Biochemist: What surface does this minibinder cover on its target, a bacterial DUF86 domain-containing protein?

The target is MTQHEDVVRIRHMLRNAREAVAITAGKDFGHLKEDRILELALIRLIEVIGEAAARVSLSGQKQHSSIPWAQVIGMRNRLIHGYDQVDLSVLWDTVQEDLPPLIAELEKILERS

The starting binder is GPEMFERLYHHAIERELERRLERDGANSIAEAELVRLYQRFAFEPVSAAEARRRLREHPGRFKRFPLVLGADGRYRLYRRPER

Co-folded model of the target and the binder:
Amino acid sequence: MTQHEDVVRIRHMLRNAREAVAITAGKDFGHLKEDRILELALIRLIEVIGEAAARVSLSGQKQHSSIPWAQVIGMRNRLIHGYDQVDLSVLWDTVQEDLPPLIAELEKILERS
Amino acid sequence: GPEMFERLYHHAIERELERRLERDGANSIAEAELVRLYQRFAFEPVSAAEARRRLREHPGRFKRFPLVLGADGRYRLYRRPER
């Protein structure tokens, strides 16, 4: 992986994390419980973030150790359980509580590159 | 402070505890076994001593199974209502 390819993947992570936060703006957990389309959109965005993170080189991951790479790469698999159902409260809290600090770290990386 | 995304491995631990309750009728788990589950599901390596410390000092981090350590060295498994 080249350093340029790592930046492309980091930019993909940022774009999709921002999208997940944006589509939940002004909503609460009750909206998620009643909106299957929102649920599926958030799951897909989480998948794309993880896929992009997995394609960042090992050296890129070490260079940017402020990002919790293993957690980001693995988050989709931890959200799905029994009958391929998603725990909606964990999904909601992940988007609301974990994506904003991830976005901030990704922004710092891209400002320096 | 807890690392980003720690709720995800707490969730994985809770799913394993739920399976044990359903499979075995268990309502408690030995602390050493819960420590091993914590080490297994944490995204980054953590020592048994550190895992034990985190479990004892922050039992409220588990949303579905609040964990109460009894005098017998076992954590009791009490299911919370879903939020």

Structural biologist: A mostly helical face, where the target's hydrophobic P68, V72, M75, L79 and L102 lie alongside Q71, R78, H81 and the acidic D87, D93, E97 and D98. The binder covers it mainly with its N-terminal loop and first helix, plus F41 and F43. Every structure and outcome here is a model's prediction, plausible but unverified by experiment.

Biochemist: What do the binder mutations S28T and P66R do, one in each strand?

Structural biologist: The design is far superior by the score and becomes the working design. Neither position holds a lasting contact with the target, before or after. Elsewhere, binder Y9 gains a hydrogen bond to target Q71 and M4 reaches target L102, while K63 loses its salt bridge to target D93. Both new residues suit strands better, so a firmer fold may be responsible, but their effects can't be separated.

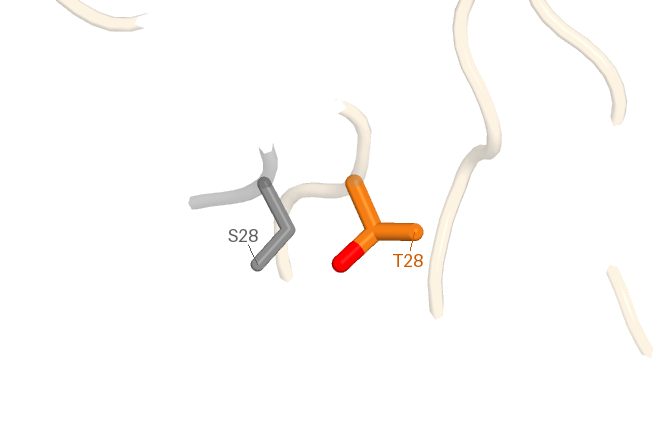
S28T, with no target residue near enough to draw; close-ups show old side chains in gray, new ones in orange and target residues in blue. Only one of the repeated predictions is pictured each time, with dashes for its possible hydrogen bonds; only those that persist from model to model count as bonds in the text.

Biochemist: And L8S, F41K and F43I together?

Structural biologist: Far inferior by the score, and the model can't place the binder reliably. L8 lay against target M75, R78 and L79, F43 against target A70, Q71, G74 and R78, and F41's backbone hydrogen-bonded to that arginine. Losing so much hydrophobic surface at once probably undoes the fit.

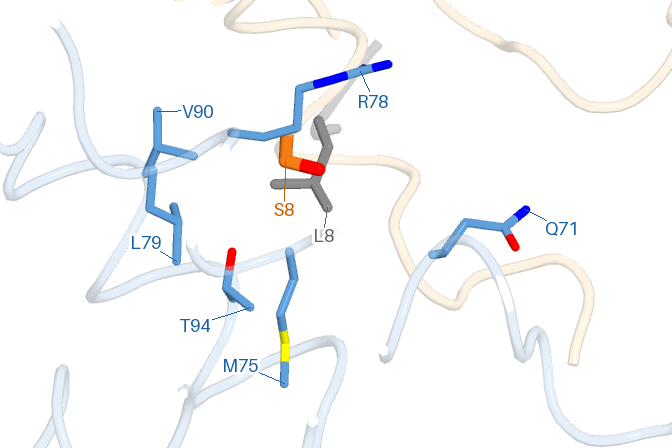
L8S, overlaid on the earlier design's pose, with target Q71, M75, R78 and L79.

Biochemist: What about G1S, at the N-terminus?

Structural biologist: The score is essentially unchanged, so G1 stays. Glycine makes no persistent contact, and serine only grazes target S66.

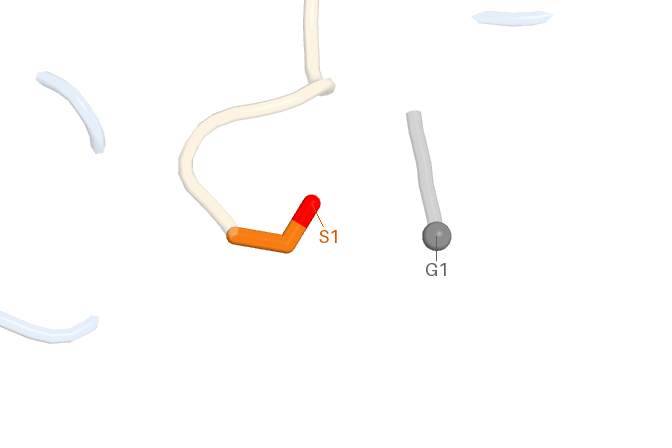
G1S, with the old binder overlaid on the new pose and no target residue in range.

Biochemist: How do the loop mutations E44L and R83K fare?

Structural biologist: By the score they are greatly inferior, with no dependable binding position. E44 only brushed target Q71, but R83 rested against target F29 and S89 and formed a salt bridge with target D93. Lysine keeps the charge without arginine's reach or flat guanidinium group. That could matter, though E44L may share the blame.

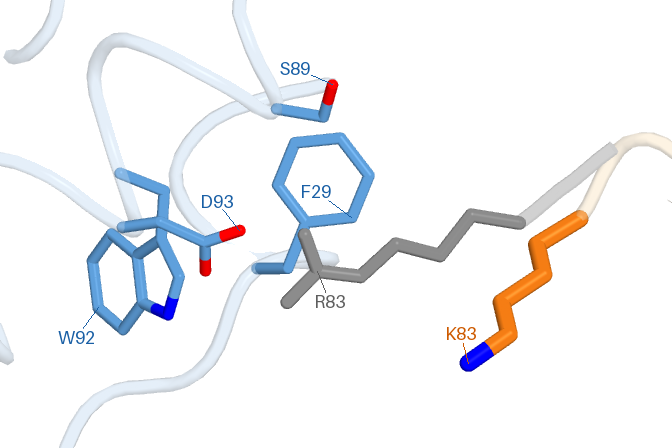
R83K beside target F29, S89, W92 and D93.

Biochemist: Suppose we make F5H, R7G and A12L.

Structural biologist: That design is far inferior by the score, and its placement is uncertain. F5 filled a pocket lined by target P68, Q71, V72, M75, T94, D98, L99 and L102. R7 made salt bridges to target E97 and D98, and A12 skimmed target R78. Histidine is probably too polar for the pocket, while glycine removes the charge and tends to weaken a helix.

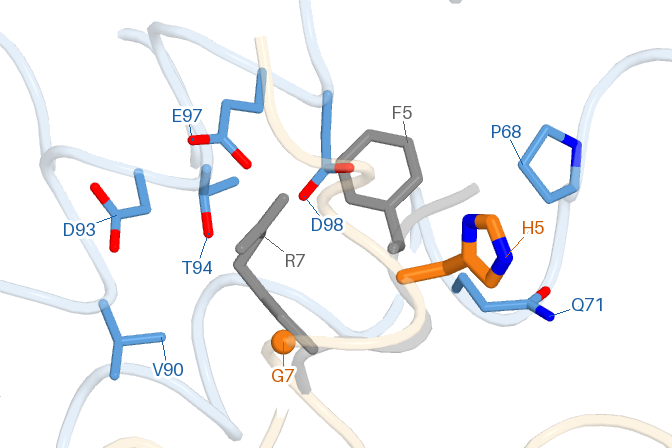
F5H and R7G, overlaid on the earlier design's pose, with target P68, Q71, E97 and D98.

Biochemist: What comes of E3D in the opening loop, with H10Y and L21R in the first helix?

Structural biologist: The result is superior by the score, and all three mutations join the working design. None of these residues, old or new, engages the target steadily, so the contacts don't explain the gain.

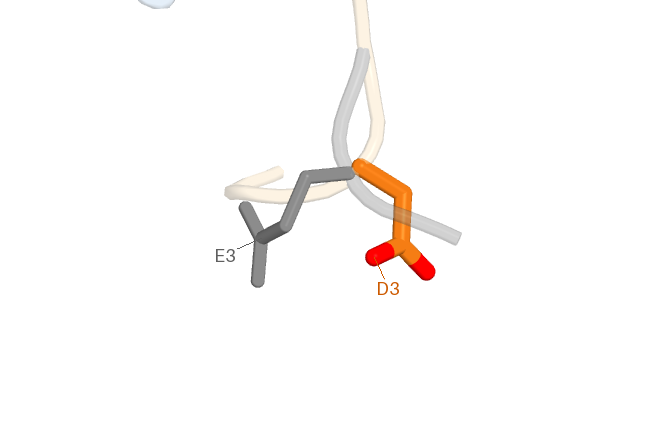
E3D, with no target residue close enough to show.

Biochemist: And R7Y, Y9V and E44S?

Structural biologist: The score marks them as inferior. Y7 still touches target E97 but can't form arginine's salt bridges. V9 gives up tyrosine's hydrogen bond to target Q71, S44 loses a faint contact with that same residue, and F5 slips away from target L99 and L102. The lost polar links may help seat the ring, though no single mutation is isolated.

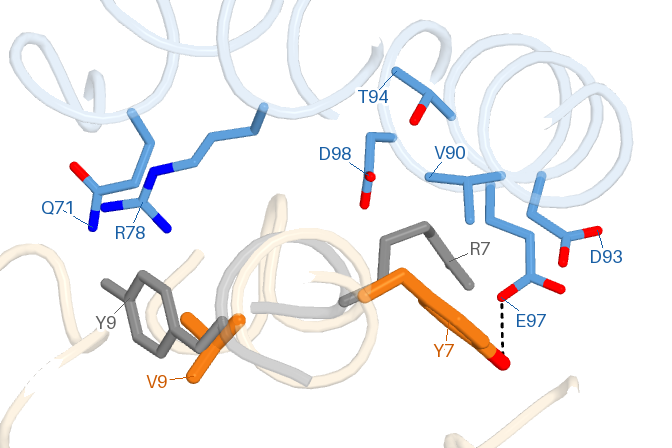
R7Y and Y9V with target Q71, R78, E97 and D98.

Biochemist: How about M4F, with F41Y in the second helix?

Structural biologist: This pair is inferior by the score. F4 keeps methionine's contacts with target P68, P101 and L102 and adds target D98, while Y41 keeps the backbone hydrogen bond to target R78. No contact is lost, so the cause is unclear.

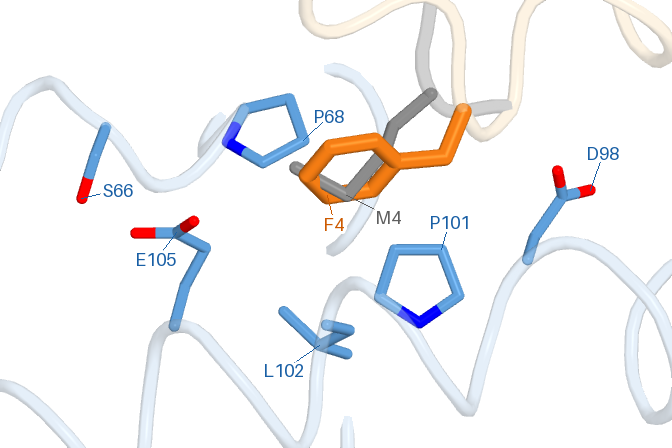
M4F near target P68, D98, P101 and L102.

Biochemist: What happens with G1N and E44Q?

Structural biologist: The design is about level by the score and isn't kept. N1 lightly brushes target S66 and P68, and Q44 grazes target Q71 as glutamate did. The charge at binder position 44 seems to matter little.

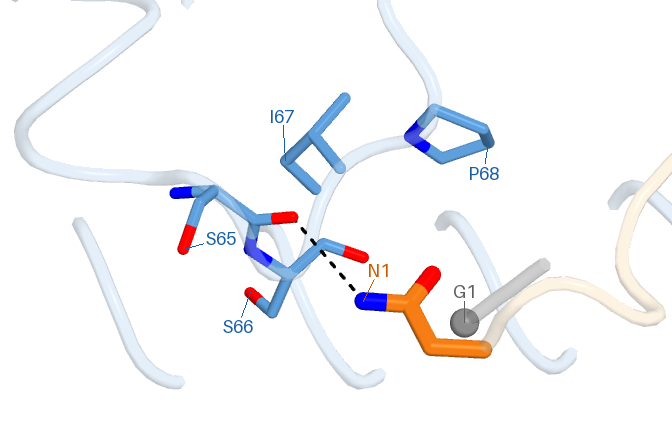
G1N beside target S65, S66, I67 and P68.

Biochemist: And R64Y alone, in a loop?

Structural biologist: By the score, it is inferior. Arginine's salt bridge to target D87 becomes a hydrogen bond from a neutral ring. Binder K63 picks up target S89 and D93, but R83 stops resting against target F29 and S89. That exchange apparently doesn't make up for the lost charge pair.

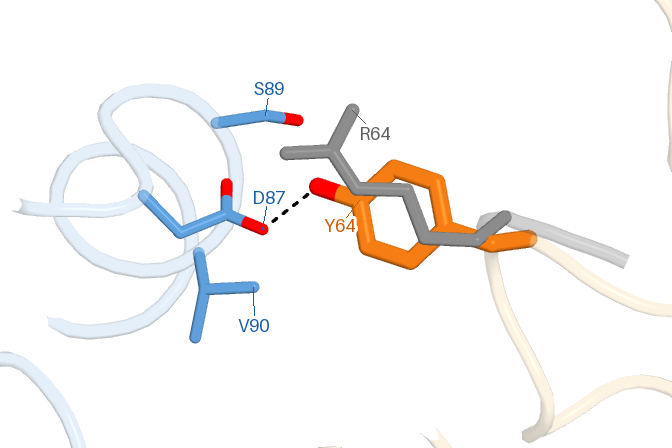
R64Y with target D87, S89 and V90.

Biochemist: What does G1S do in the current working design?

Structural biologist: Again the score hardly moves, and glycine remains. Serine adds only a glancing contact with target S66.

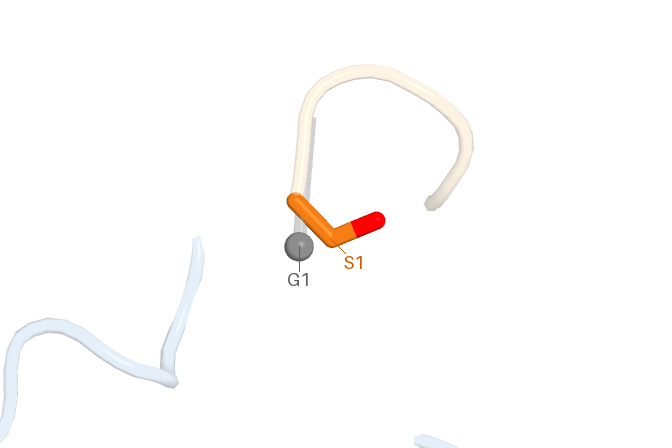
G1S, with no target residue near enough to appear.

Biochemist: What if R15N, in the first helix, accompanies R64Y?

Structural biologist: That combination is far inferior by the score. N15 still hydrogen-bonds to target H81 but no longer lies against it, and Y64 again lacks the salt bridge to target D87. Binder R7, L8 and R83 also lose target T94, L79 and F29, respectively. R64Y alone costs less, which suggests that shortening residue 15 adds to the damage.

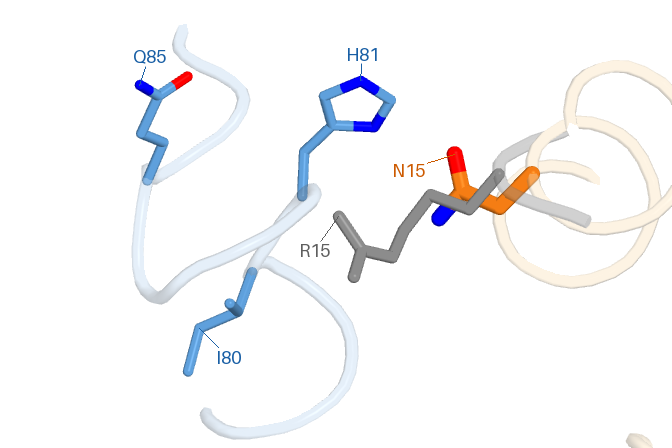
R15N near target I80, H81 and Q85.

Biochemist: How does L8M compare?

Structural biologist: It proves greatly inferior by the score. Methionine keeps leucine's contacts with target M75, R78 and L79 and even reaches target T94, so the contacts alone don't account for it. Perhaps this hollow fits a compact, branched side chain better than a long, flexible one.

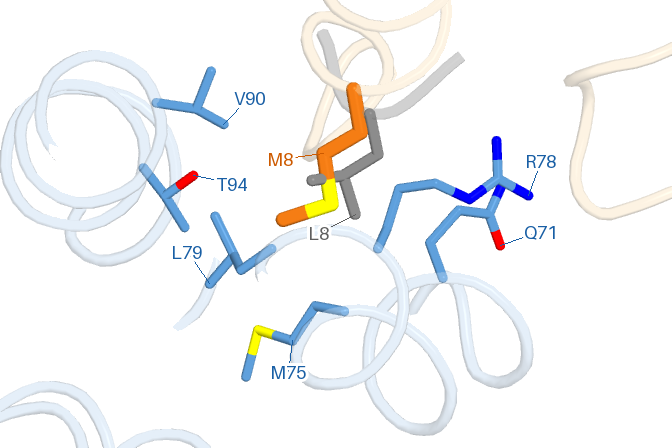
L8M among target M75, R78, L79 and T94.

Biochemist: And R7T with R83N?

Structural biologist: The score puts that design far below the working design. T7 only skims target E97 and D98, where arginine formed salt bridges. N83 loses the bridge to target D93 and only just reaches target F29 and K33, and L8 drifts from target L79. Short, neutral side chains seem poorly matched to this acidic stretch.

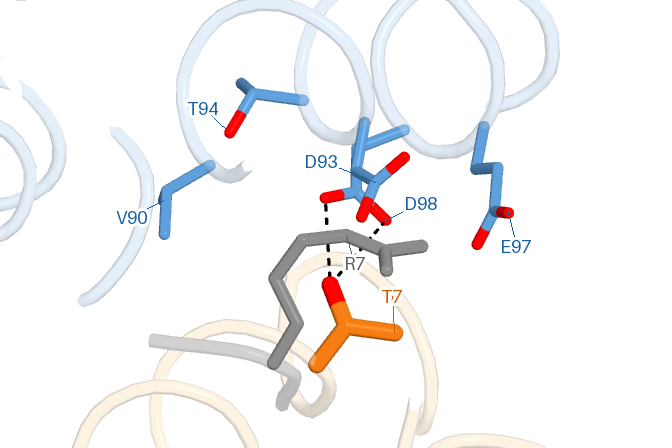
R7T with target V90, D93, T94, E97 and D98.

Biochemist: What about L8Q and R15S?

Structural biologist: They are far inferior by the score, and the model finds no trustworthy arrangement. Glutamine would put a polar amide against target M75 and L79, where leucine sat, and serine is probably too short to cover target H81 as arginine did.

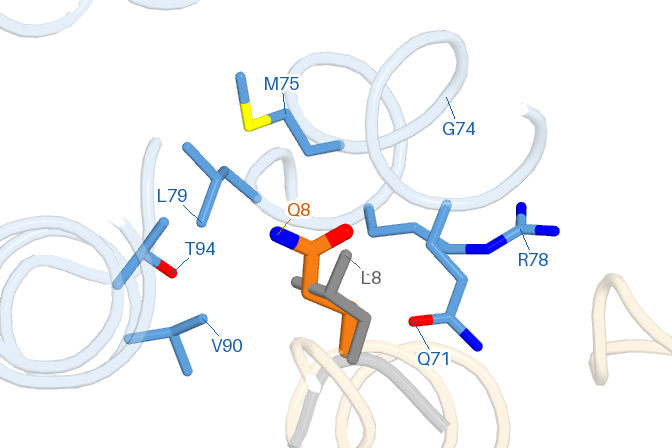
L8Q with target M75, R78, L79 and T94.

Biochemist: And F5I, L8H and R15H?

Structural biologist: Also far inferior by the score, with the binder's position unresolved. Isoleucine would fill less of the pocket around target V72 and L102, H8 brings polarity beside target L79, and H15 lacks arginine's reach toward target H81. Any of them could contribute.

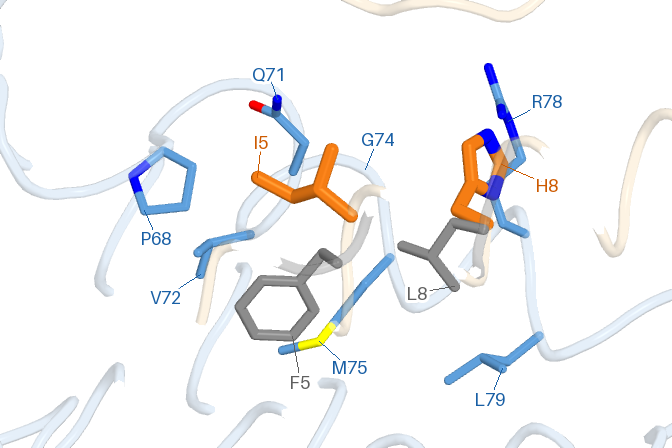
F5I and L8H, overlaid on the earlier design's pose, with target P68, V72, M75 and L79.

Biochemist: What does R15T do by itself?

Structural biologist: It comes out inferior by the score. Arginine both hydrogen-bonds to target H81 and lies along it, whereas threonine scarcely reaches it. This isolates position 15, and suggests that it needs length as well as a polar tip.

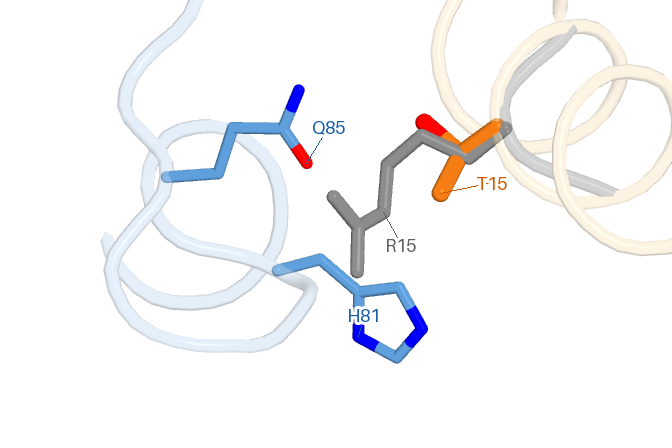
R15T near target H81 and Q85.

Biochemist: How does R61L, in a loop, fare?

Structural biologist: It is superior by the score and enters the working design. Neither side chain has a stable contact with the target. Binder R83 trades its packing against target S89 for a hydrogen bond, while R7 loses its salt bridge to target E97 and keeps the one to target D98. The benefit looks indirect, and these shifts don't clearly explain it.

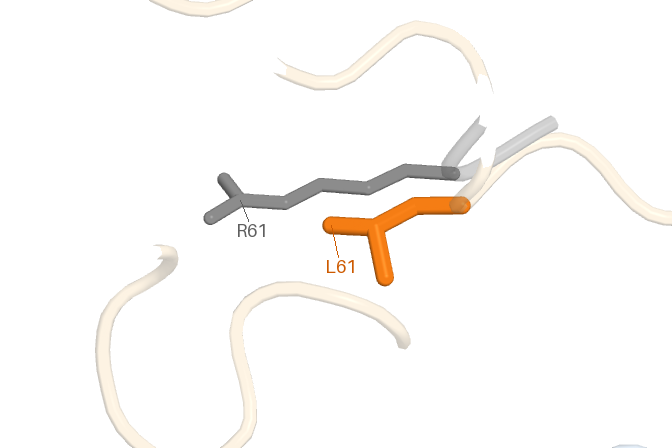
R61L, with no target residue within drawing range.

Biochemist: And Y9E, A12E and R83M?

Structural biologist: Together they are inferior by the score, so the working design stands. E9 loses the hydrogen bond to target Q71. E12 stays against target R78 and gains a hydrogen bond to target H81. M83 keeps its contact with target F29 and its backbone bond to target K33, but loses the polar links to target S89 and D93. The losses presumably outweigh the gain.

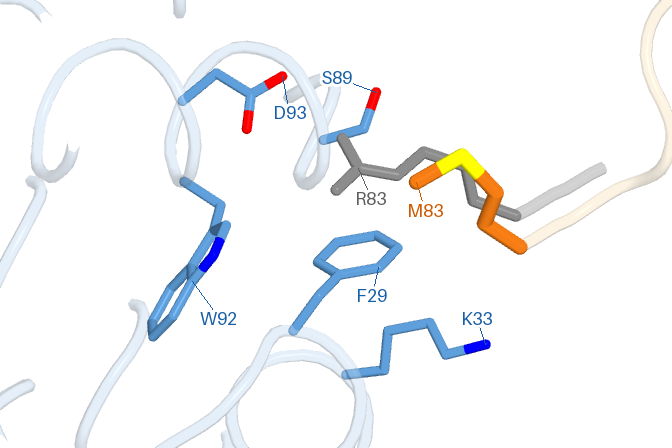
R83M with target F29, K33, S89, W92 and D93.

Biochemist: Which design is best overall?

Structural biologist: The one carrying E3D, H10Y, L21R, S28T, R61L and P66R. It is far superior to the start by the score, and its interface is predicted with confidence.

Its sequence is GPDMFERLYYHAIERELERRRERDGANTIAEAELVRLYQRFAFEPVSAAEARRRLREHPGLFKRFRLVLGADGRYRLYRRPER

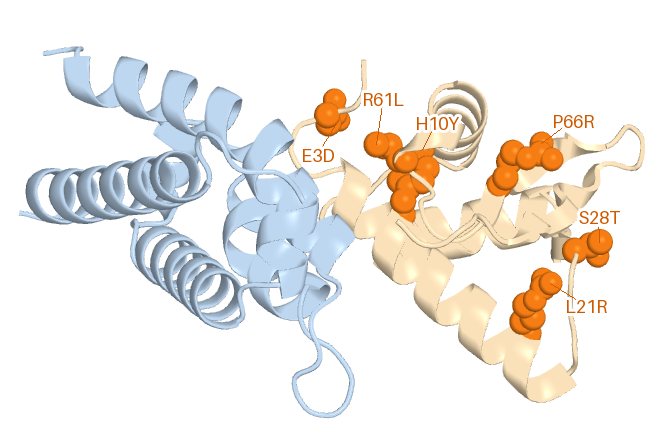
The final complex, with the target pale blue, the binder pale orange and side chains that differ from the start as orange spheres.

Biochemist: So what does this target want from a binder?

Structural biologist: The predictions favor a closely fitted hydrophobic center. Binder F5 puts an aromatic ring in the pocket around target V72, M75 and L102, with M4 at the rim. L8 sits against target M75 and L79, where even methionine does badly, and F43 covers target A70, Q71 and G74. Target R78 takes hydrogen bonds from F41's backbone and, through its own backbone, from H11.

Around that center they favor long side chains with polar tips: binder R7 to target D98, R64 to target D87, R83 to target S89 and D93, R15 to target H81, and Y9 to target Q71. The evidence is most direct for L8, R15 and R64, each changed alone.

They disfavor polar residues in the center and short or neutral replacements for those arginines, and extra contacts guarantee nothing. Every retained mutation lies at a position without lasting target contact, so the predictions favor preserving these anchors and refining the scaffold that holds them.